Interviewer: How does a small helical binder grip a surface where long, charged side chains surround a few hydrophobic ones?

Designer: It has to cover the hydrophobic spots while accommodating the charges. That is the problem on these helices of a DUF4142 domain-containing protein from Winogradskyella. All structures and binding outcomes here are computed, not measured.

Interviewer: The target sequence is: MKKIYLLLLMPLLLFTCDNEKKELMAEFNAFTEKSDSILKVHNSFENTLSDMSSTYDRLYESYKNKNINDSTILRDFEEQAKILERHDAIVRSHSKIIESHKNAEPDYESLDTYGLNEKIEKMKQWHQQMKEDHEVLKEEHESMEKHLAVLEKHIENLDSEN

The starting minibinder, 67 residues long, is: MSNDEIASKLLRLIAQVLDAPDDEDALERAVEAFEDVVDDAGDDVDDDVNRLFDLLYILIEFYEFNQ

How do they meet?

Designer: The binder's first helix lies along target K82, E85, A89 and R92. Its third runs from target R86 past I90, S93 and I97 to W126 and K122. Mutations are always in the binder, and each trial builds on the best design so far.

Interviewer: Is L11Q/L18M predicted to be good or bad for binding?

Designer: Very bad. In the first helix, Q11 still meets target E85, and M18 adds target S93 to R92. But binder Y63 leaves target K96, and binder F65 leaves target W126, perhaps reflecting a shifted fit.

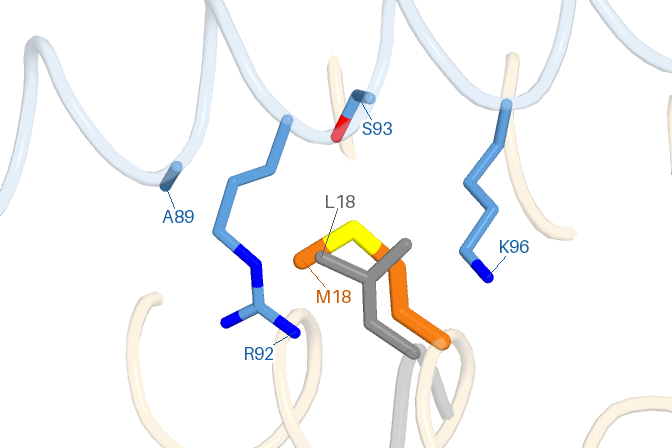
L18M by target R92 and S93, with the old side chain gray, the new orange and target residues blue. Throughout, dashed lines are the polar contacts of just the one model drawn; only those that persist from model to model count as bonds in the text.

Interviewer: Is D54E/L59F/F65S a predicted gain, loss or neutral change?

Designer: A large loss. In the third helix, serine gives up F65's packing against target E118, K119, K122 and W126. F59 trades target S93 for K96, and E54 approaches the like-charged target E132. Any of these could hurt.

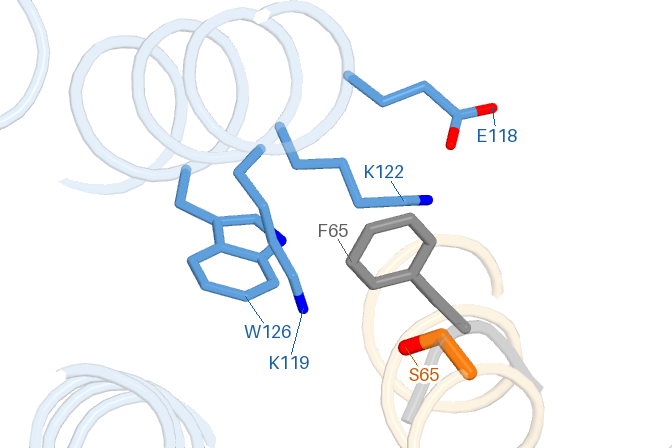
F65S with target E118, K119, K122 and W126.

Interviewer: Does the modelled D19E/L52F/N66G variant hold on as well?

Designer: No, far less well, with no reliable placement. Originally D19 pairs with target R92, L52 rests against target R86, and N66 only grazes the surface. The culprit is unclear.

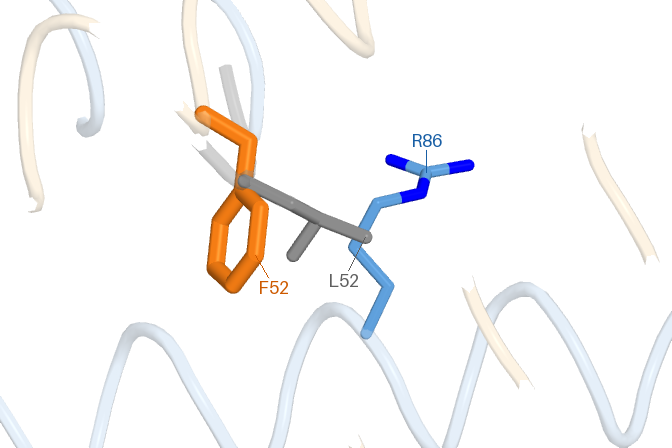
L52F overlaid on the earlier pose, beside target R86.

Interviewer: Does L18R/E61D/F65H compromise predicted recognition?

Designer: No, it is about unchanged, so it isn't kept. R18 packs along target R92, S93 and K96 despite the like charge, though binder D19 loses its salt bridge. D61 retains the bridge to target K122. H65 packs less widely than phenylalanine but forms a backbone hydrogen bond with target K119, which may compensate.

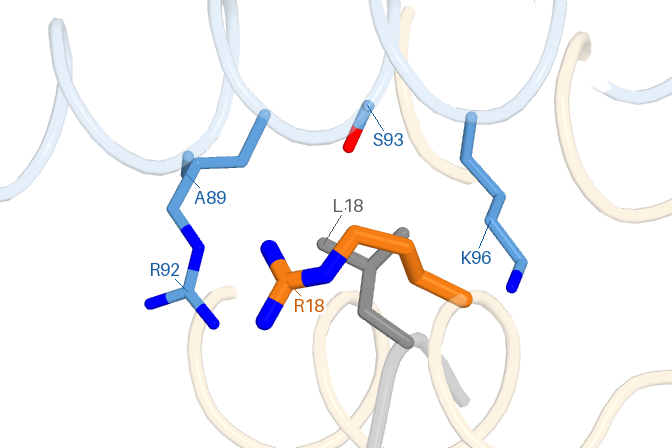
L18R with target R92, S93 and K96.

Interviewer: Would L11N/P21Y/L59H be expected to bind less well?

Designer: Yes, far less well. N11 stays on target E85, Y21 in the loop settles against target K96, and H59 hydrogen-bonds to target S93. However, binder L55, F62 and Y63 lose target A89, I97 and K96, respectively. The new contacts apparently don't repay the lost packing.

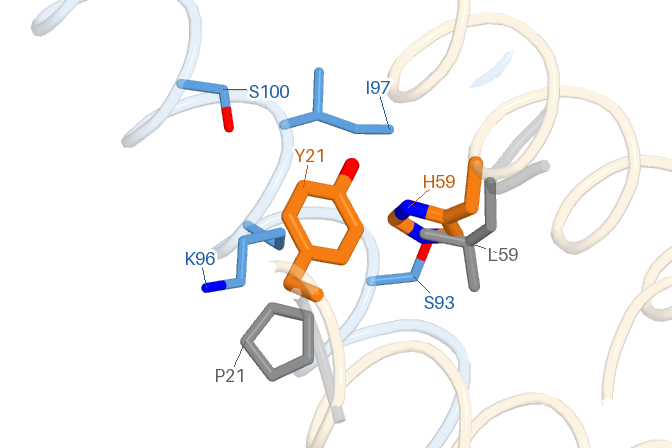
L59H and P21Y with target S93, K96 and I97.

Interviewer: Is L59A/F65V neutral for predicted binding?

Designer: No, it is strongly detrimental. Alanine loses leucine's hold on target S93, valine retains only target K119, and binder F62 slips off target I97. Both replacements are smaller, probably leaving surface uncovered.

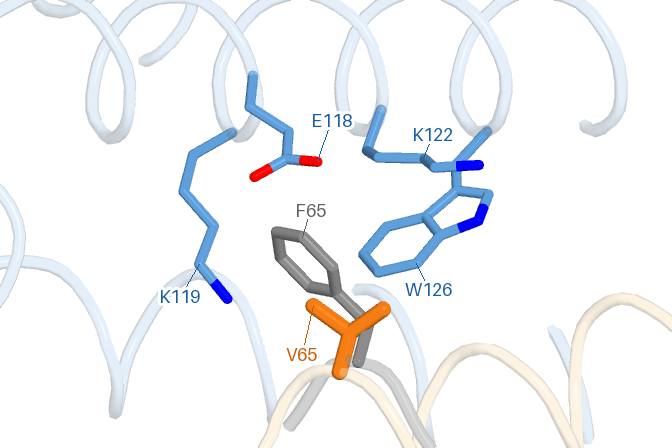
F65V with target K119, K122 and W126.

Interviewer: Good or bad in the predictions: I14V/R51M?

Designer: Good, and it becomes the best design so far. V14 keeps the contact with target A89. R51 had a salt bridge to target E140 but sat near the positive R86. Methionine drops both, keeps target V136 and adds I90 and D133. An uncharged, flexible chain plausibly suits that partly hydrophobic patch, although valine may contribute too.

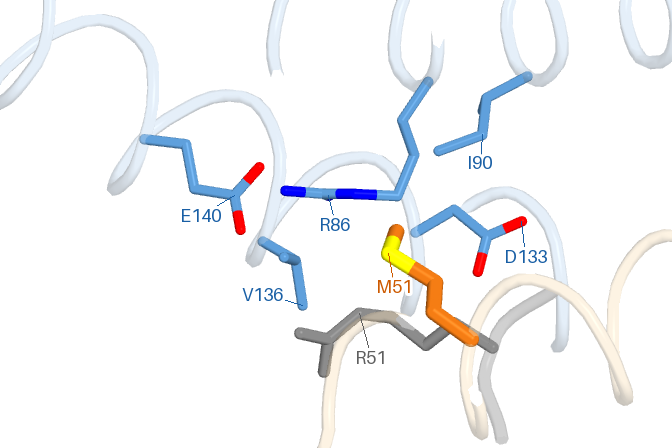
R51M with target R86, I90, D133, V136 and E140.

Interviewer: How do the predictions label L52R/L59Q?

Designer: As a large loss, with no dependable pose. The leucines packed against target R86 and S93. Arginine could repel R86, and glutamine makes a hydrophobic contact polar.

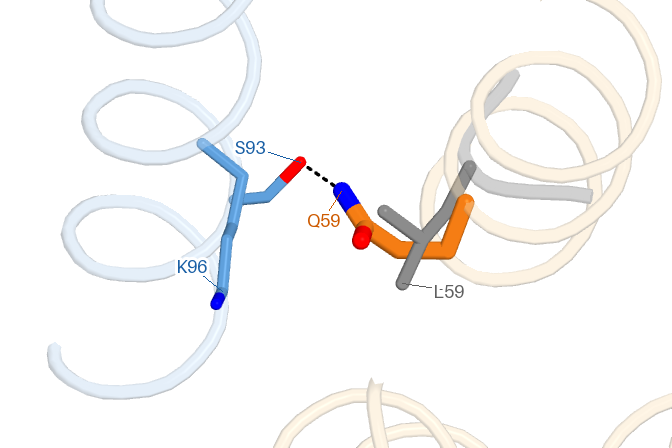
L59Q with target S93 and K96.

Interviewer: Is L59Y/Y63L expected to hold the target as well?

Designer: No, much less well. Y59 extends from target S93 to K96 and I97, while L63 loses tyrosine's contact with K96. A ring lying along that lysine may matter, but position 59 changes too.

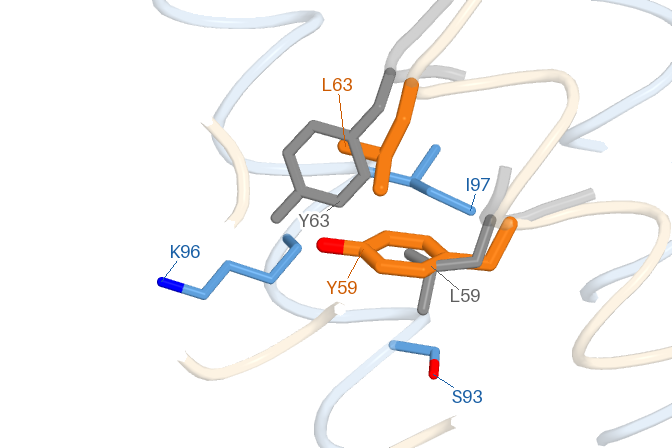
L59Y and Y63L with target S93, K96 and I97.

Interviewer: Does modelled recognition suffer with D19S/Y63F/F65I?

Designer: Yes, severely, and the pose becomes uncertain. The mutations remove the charge paired with target R92, the hydroxyl of the tyrosine on target K96, and the ring against target W126. Their effects can't be separated.

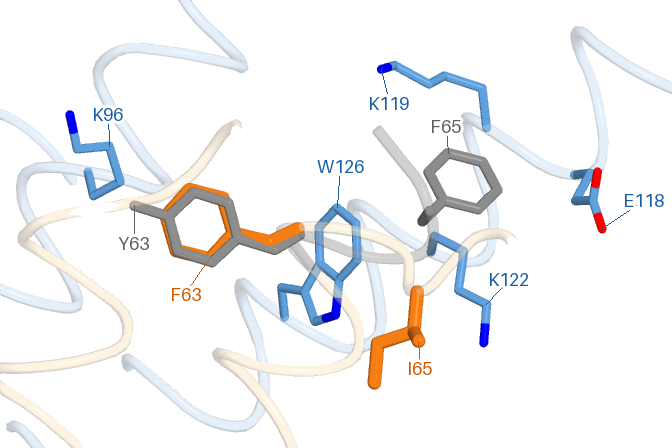
F65I and Y63F overlaid on the earlier pose, with target K96, K122 and W126.

Interviewer: Would I58F/N66V weaken predicted binding?

Designer: Yes, plainly. In the best design so far, I58 packs against target Q129, and N66 hydrogen-bonds to target K119. F58 adds target I97 and W126, but V66 loses that bond. Either the missing bond or the rigid ring could be responsible.

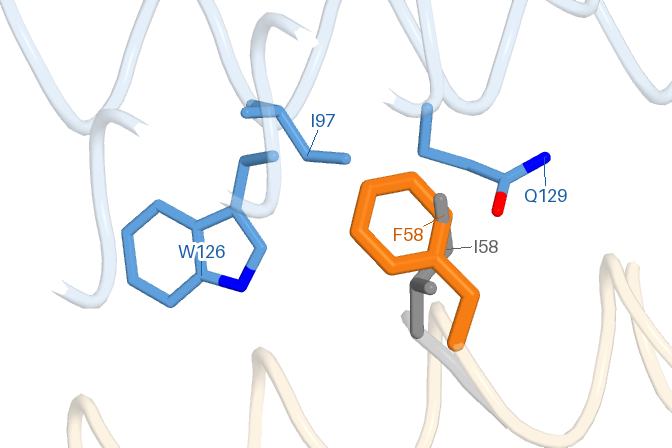
I58F with target I97, W126 and Q129.

Interviewer: Is V14T/F62V computed to be neutral?

Designer: Yes, roughly, and it isn't carried forward. T14 only brushes target A89. V62 loses target S100 but keeps K96, I97 and W126. Binder I58, L59 and E61 gain packing nearby, possibly offsetting the smaller side chain.

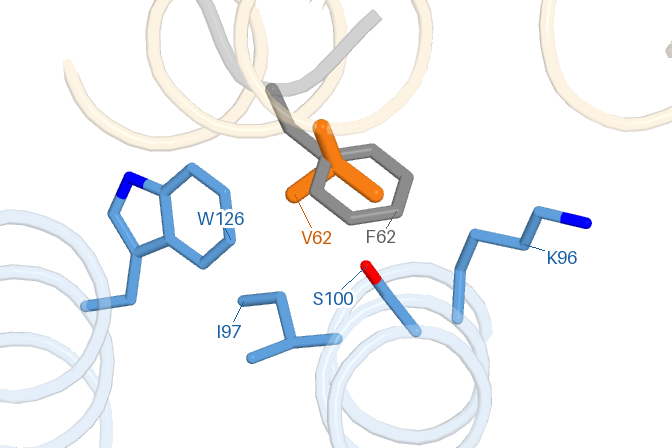
F62V with target K96, I97, S100 and W126.

Interviewer: Is L18Y/L55I good or bad for modelled binding?

Designer: Very bad, with no convincing arrangement. L18 lay against target R92 and K96, and L55 against target A89, I90 and S93. One mutation adds bulk and the other moves a branch toward the backbone, but neither is isolated.

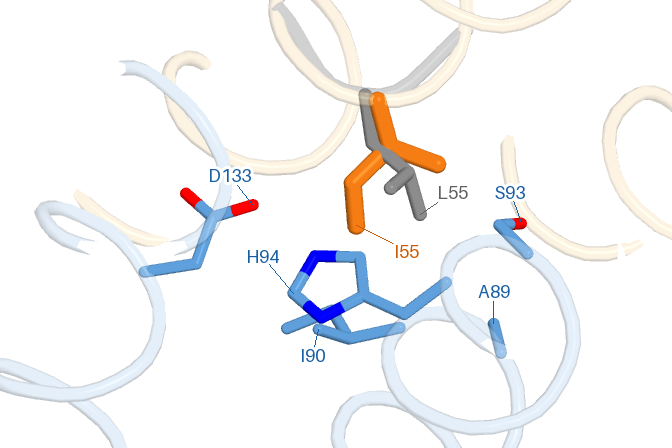
L55I overlaid on the earlier pose, with target A89, I90 and S93.

Interviewer: Predicted gain, loss or neutral for L52F/E61R/F62D?

Designer: A large loss, without a trustworthy pose. Besides enlarging the residue against target R86, it reverses the charge paired with target K122 and puts an acid where phenylalanine covered target I97 and W126. Both charge changes look chemically unfavorable.

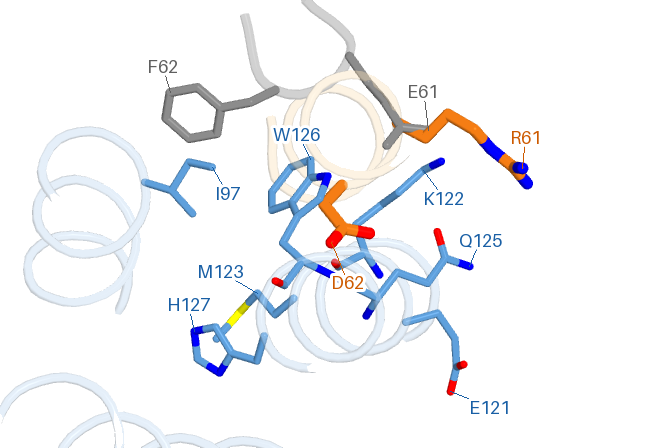
F62D and E61R overlaid on the earlier pose, with target I97, K122 and W126.

Interviewer: Does L18F/M51F/L52V keep its predicted hold?

Designer: No, it holds far less well and has no settled position. Rings replace L18, by target R92, and M51, on target I90 and V136, while valine shortens the reach toward target R86. Shape may matter as much as hydrophobicity.

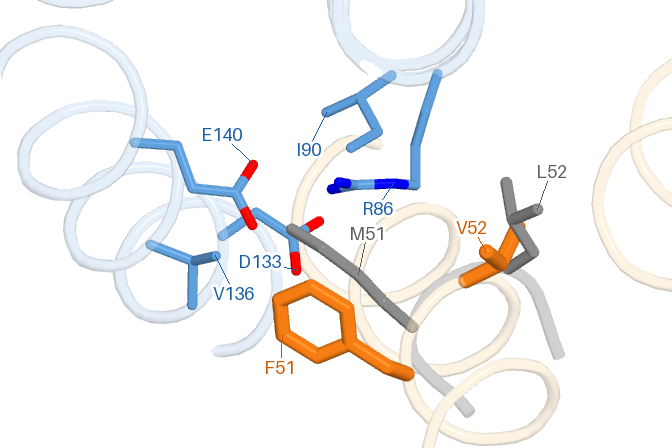
M51F and L52V overlaid on the earlier pose, with target R86, I90 and V136.

Interviewer: Is L18V/L52F expected to compromise recognition?

Designer: Yes, badly, leaving the placement unresolved. Valine may fall short of target R92 and K96, and phenylalanine may crowd target R86. Every replacement of L52 has accompanied an uncertain pose, though never as a lone mutation.

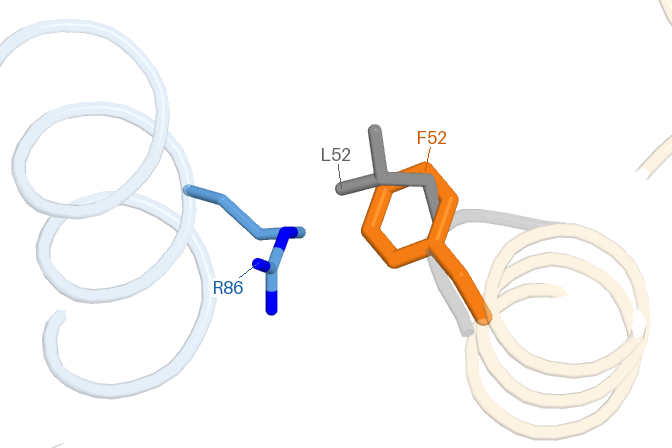
L52F overlaid on the earlier pose, next to target R86.

Interviewer: Would L11N/L18Y/M51N bind less well in the model?

Designer: Yes, far less well, with no credible pose. Asparagines replace hydrophobic chains against target E85 and I90, probably sacrificing packing, and tyrosine adds bulk beside target R92.

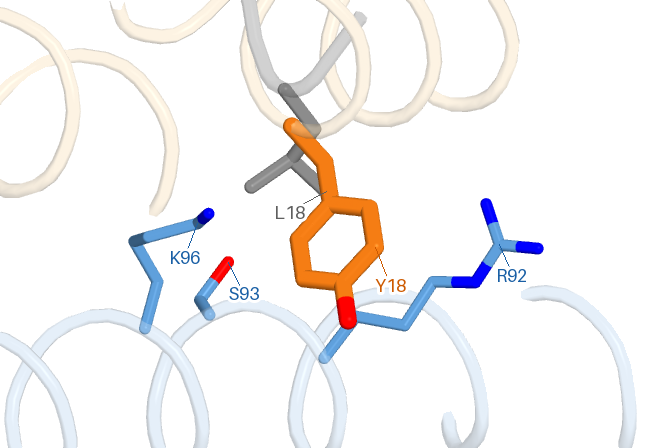
L18Y with target R92, S93 and K96.

Interviewer: Is L55I/I58M/E61D neutral for predicted binding?

Designer: No, it is beneficial and is kept. I55 narrows its contacts to target I90. M58 reaches beyond target Q129 to I97 and W126, while D61 preserves the salt bridge to target K122 and the hydrogen bond to W126. Phenylalanine at 58 reached the same residues in a poorer variant, so methionine's flexibility may help, but the credit is shared. Since I55 works here, L18Y looks more suspect in their earlier pairing.

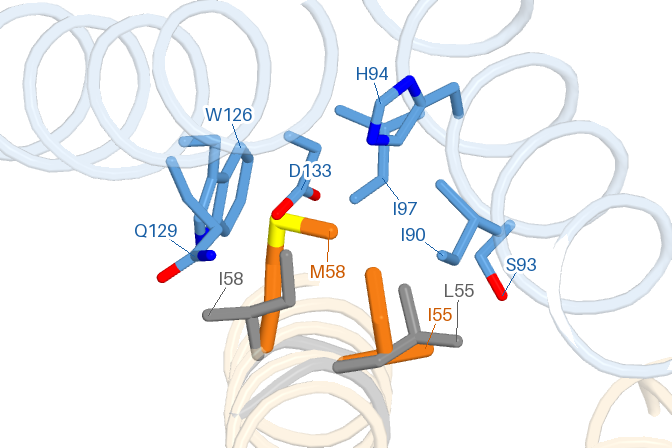
L55I and I58M with target I90, I97, W126 and Q129.

Interviewer: Which design is best overall?

Designer: That one, carrying I14V/R51M/L55I/I58M/E61D. It has a confidently modelled interface and is predicted to bind far better than the start.

Its sequence is: MSNDEIASKLLRLVAQVLDAPDDEDALERAVEAFEDVVDDAGDDVDDDVNMLFDILYMLIDFYEFNQ

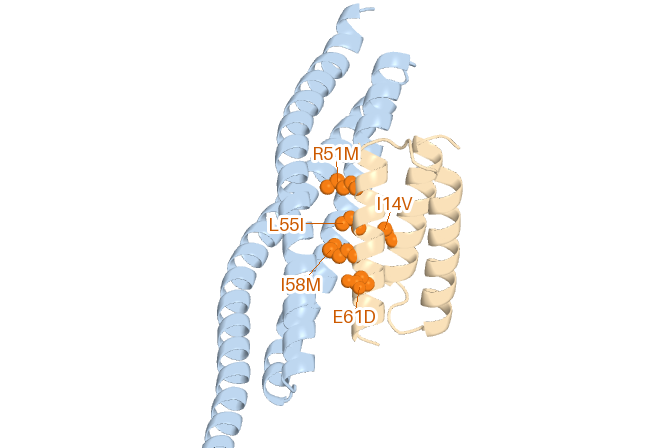
The final complex, with the target pale blue, the binder pale orange and side chains differing from the start as orange spheres.

Interviewer: What does this target want from a binder?

Designer: The predictions favor a hydrophobic third helix with acids toward its ends. That means flexible methionines at 51 and 58, covering target I90, V136, I97 and W126, with an aliphatic residue at 55 and leucines at 52 and 59. Position 62 suits a hydrophobic chain, not necessarily aromatic, while rings at 63 and 65 lie along target lysines. Binder D48 pairs with target R86, and an acid at 61 with target K122.

On the first helix, the predictions favor leucines at 11 and 18, a modest side chain at 14, and acids at 4 and 19 facing target K82 and R92. They discourage aromatics at 18, replacing L52 or L59, small residues at 65, and reversing the charge at 61. Since the mutations came in groups, those warnings are inferences about individual positions.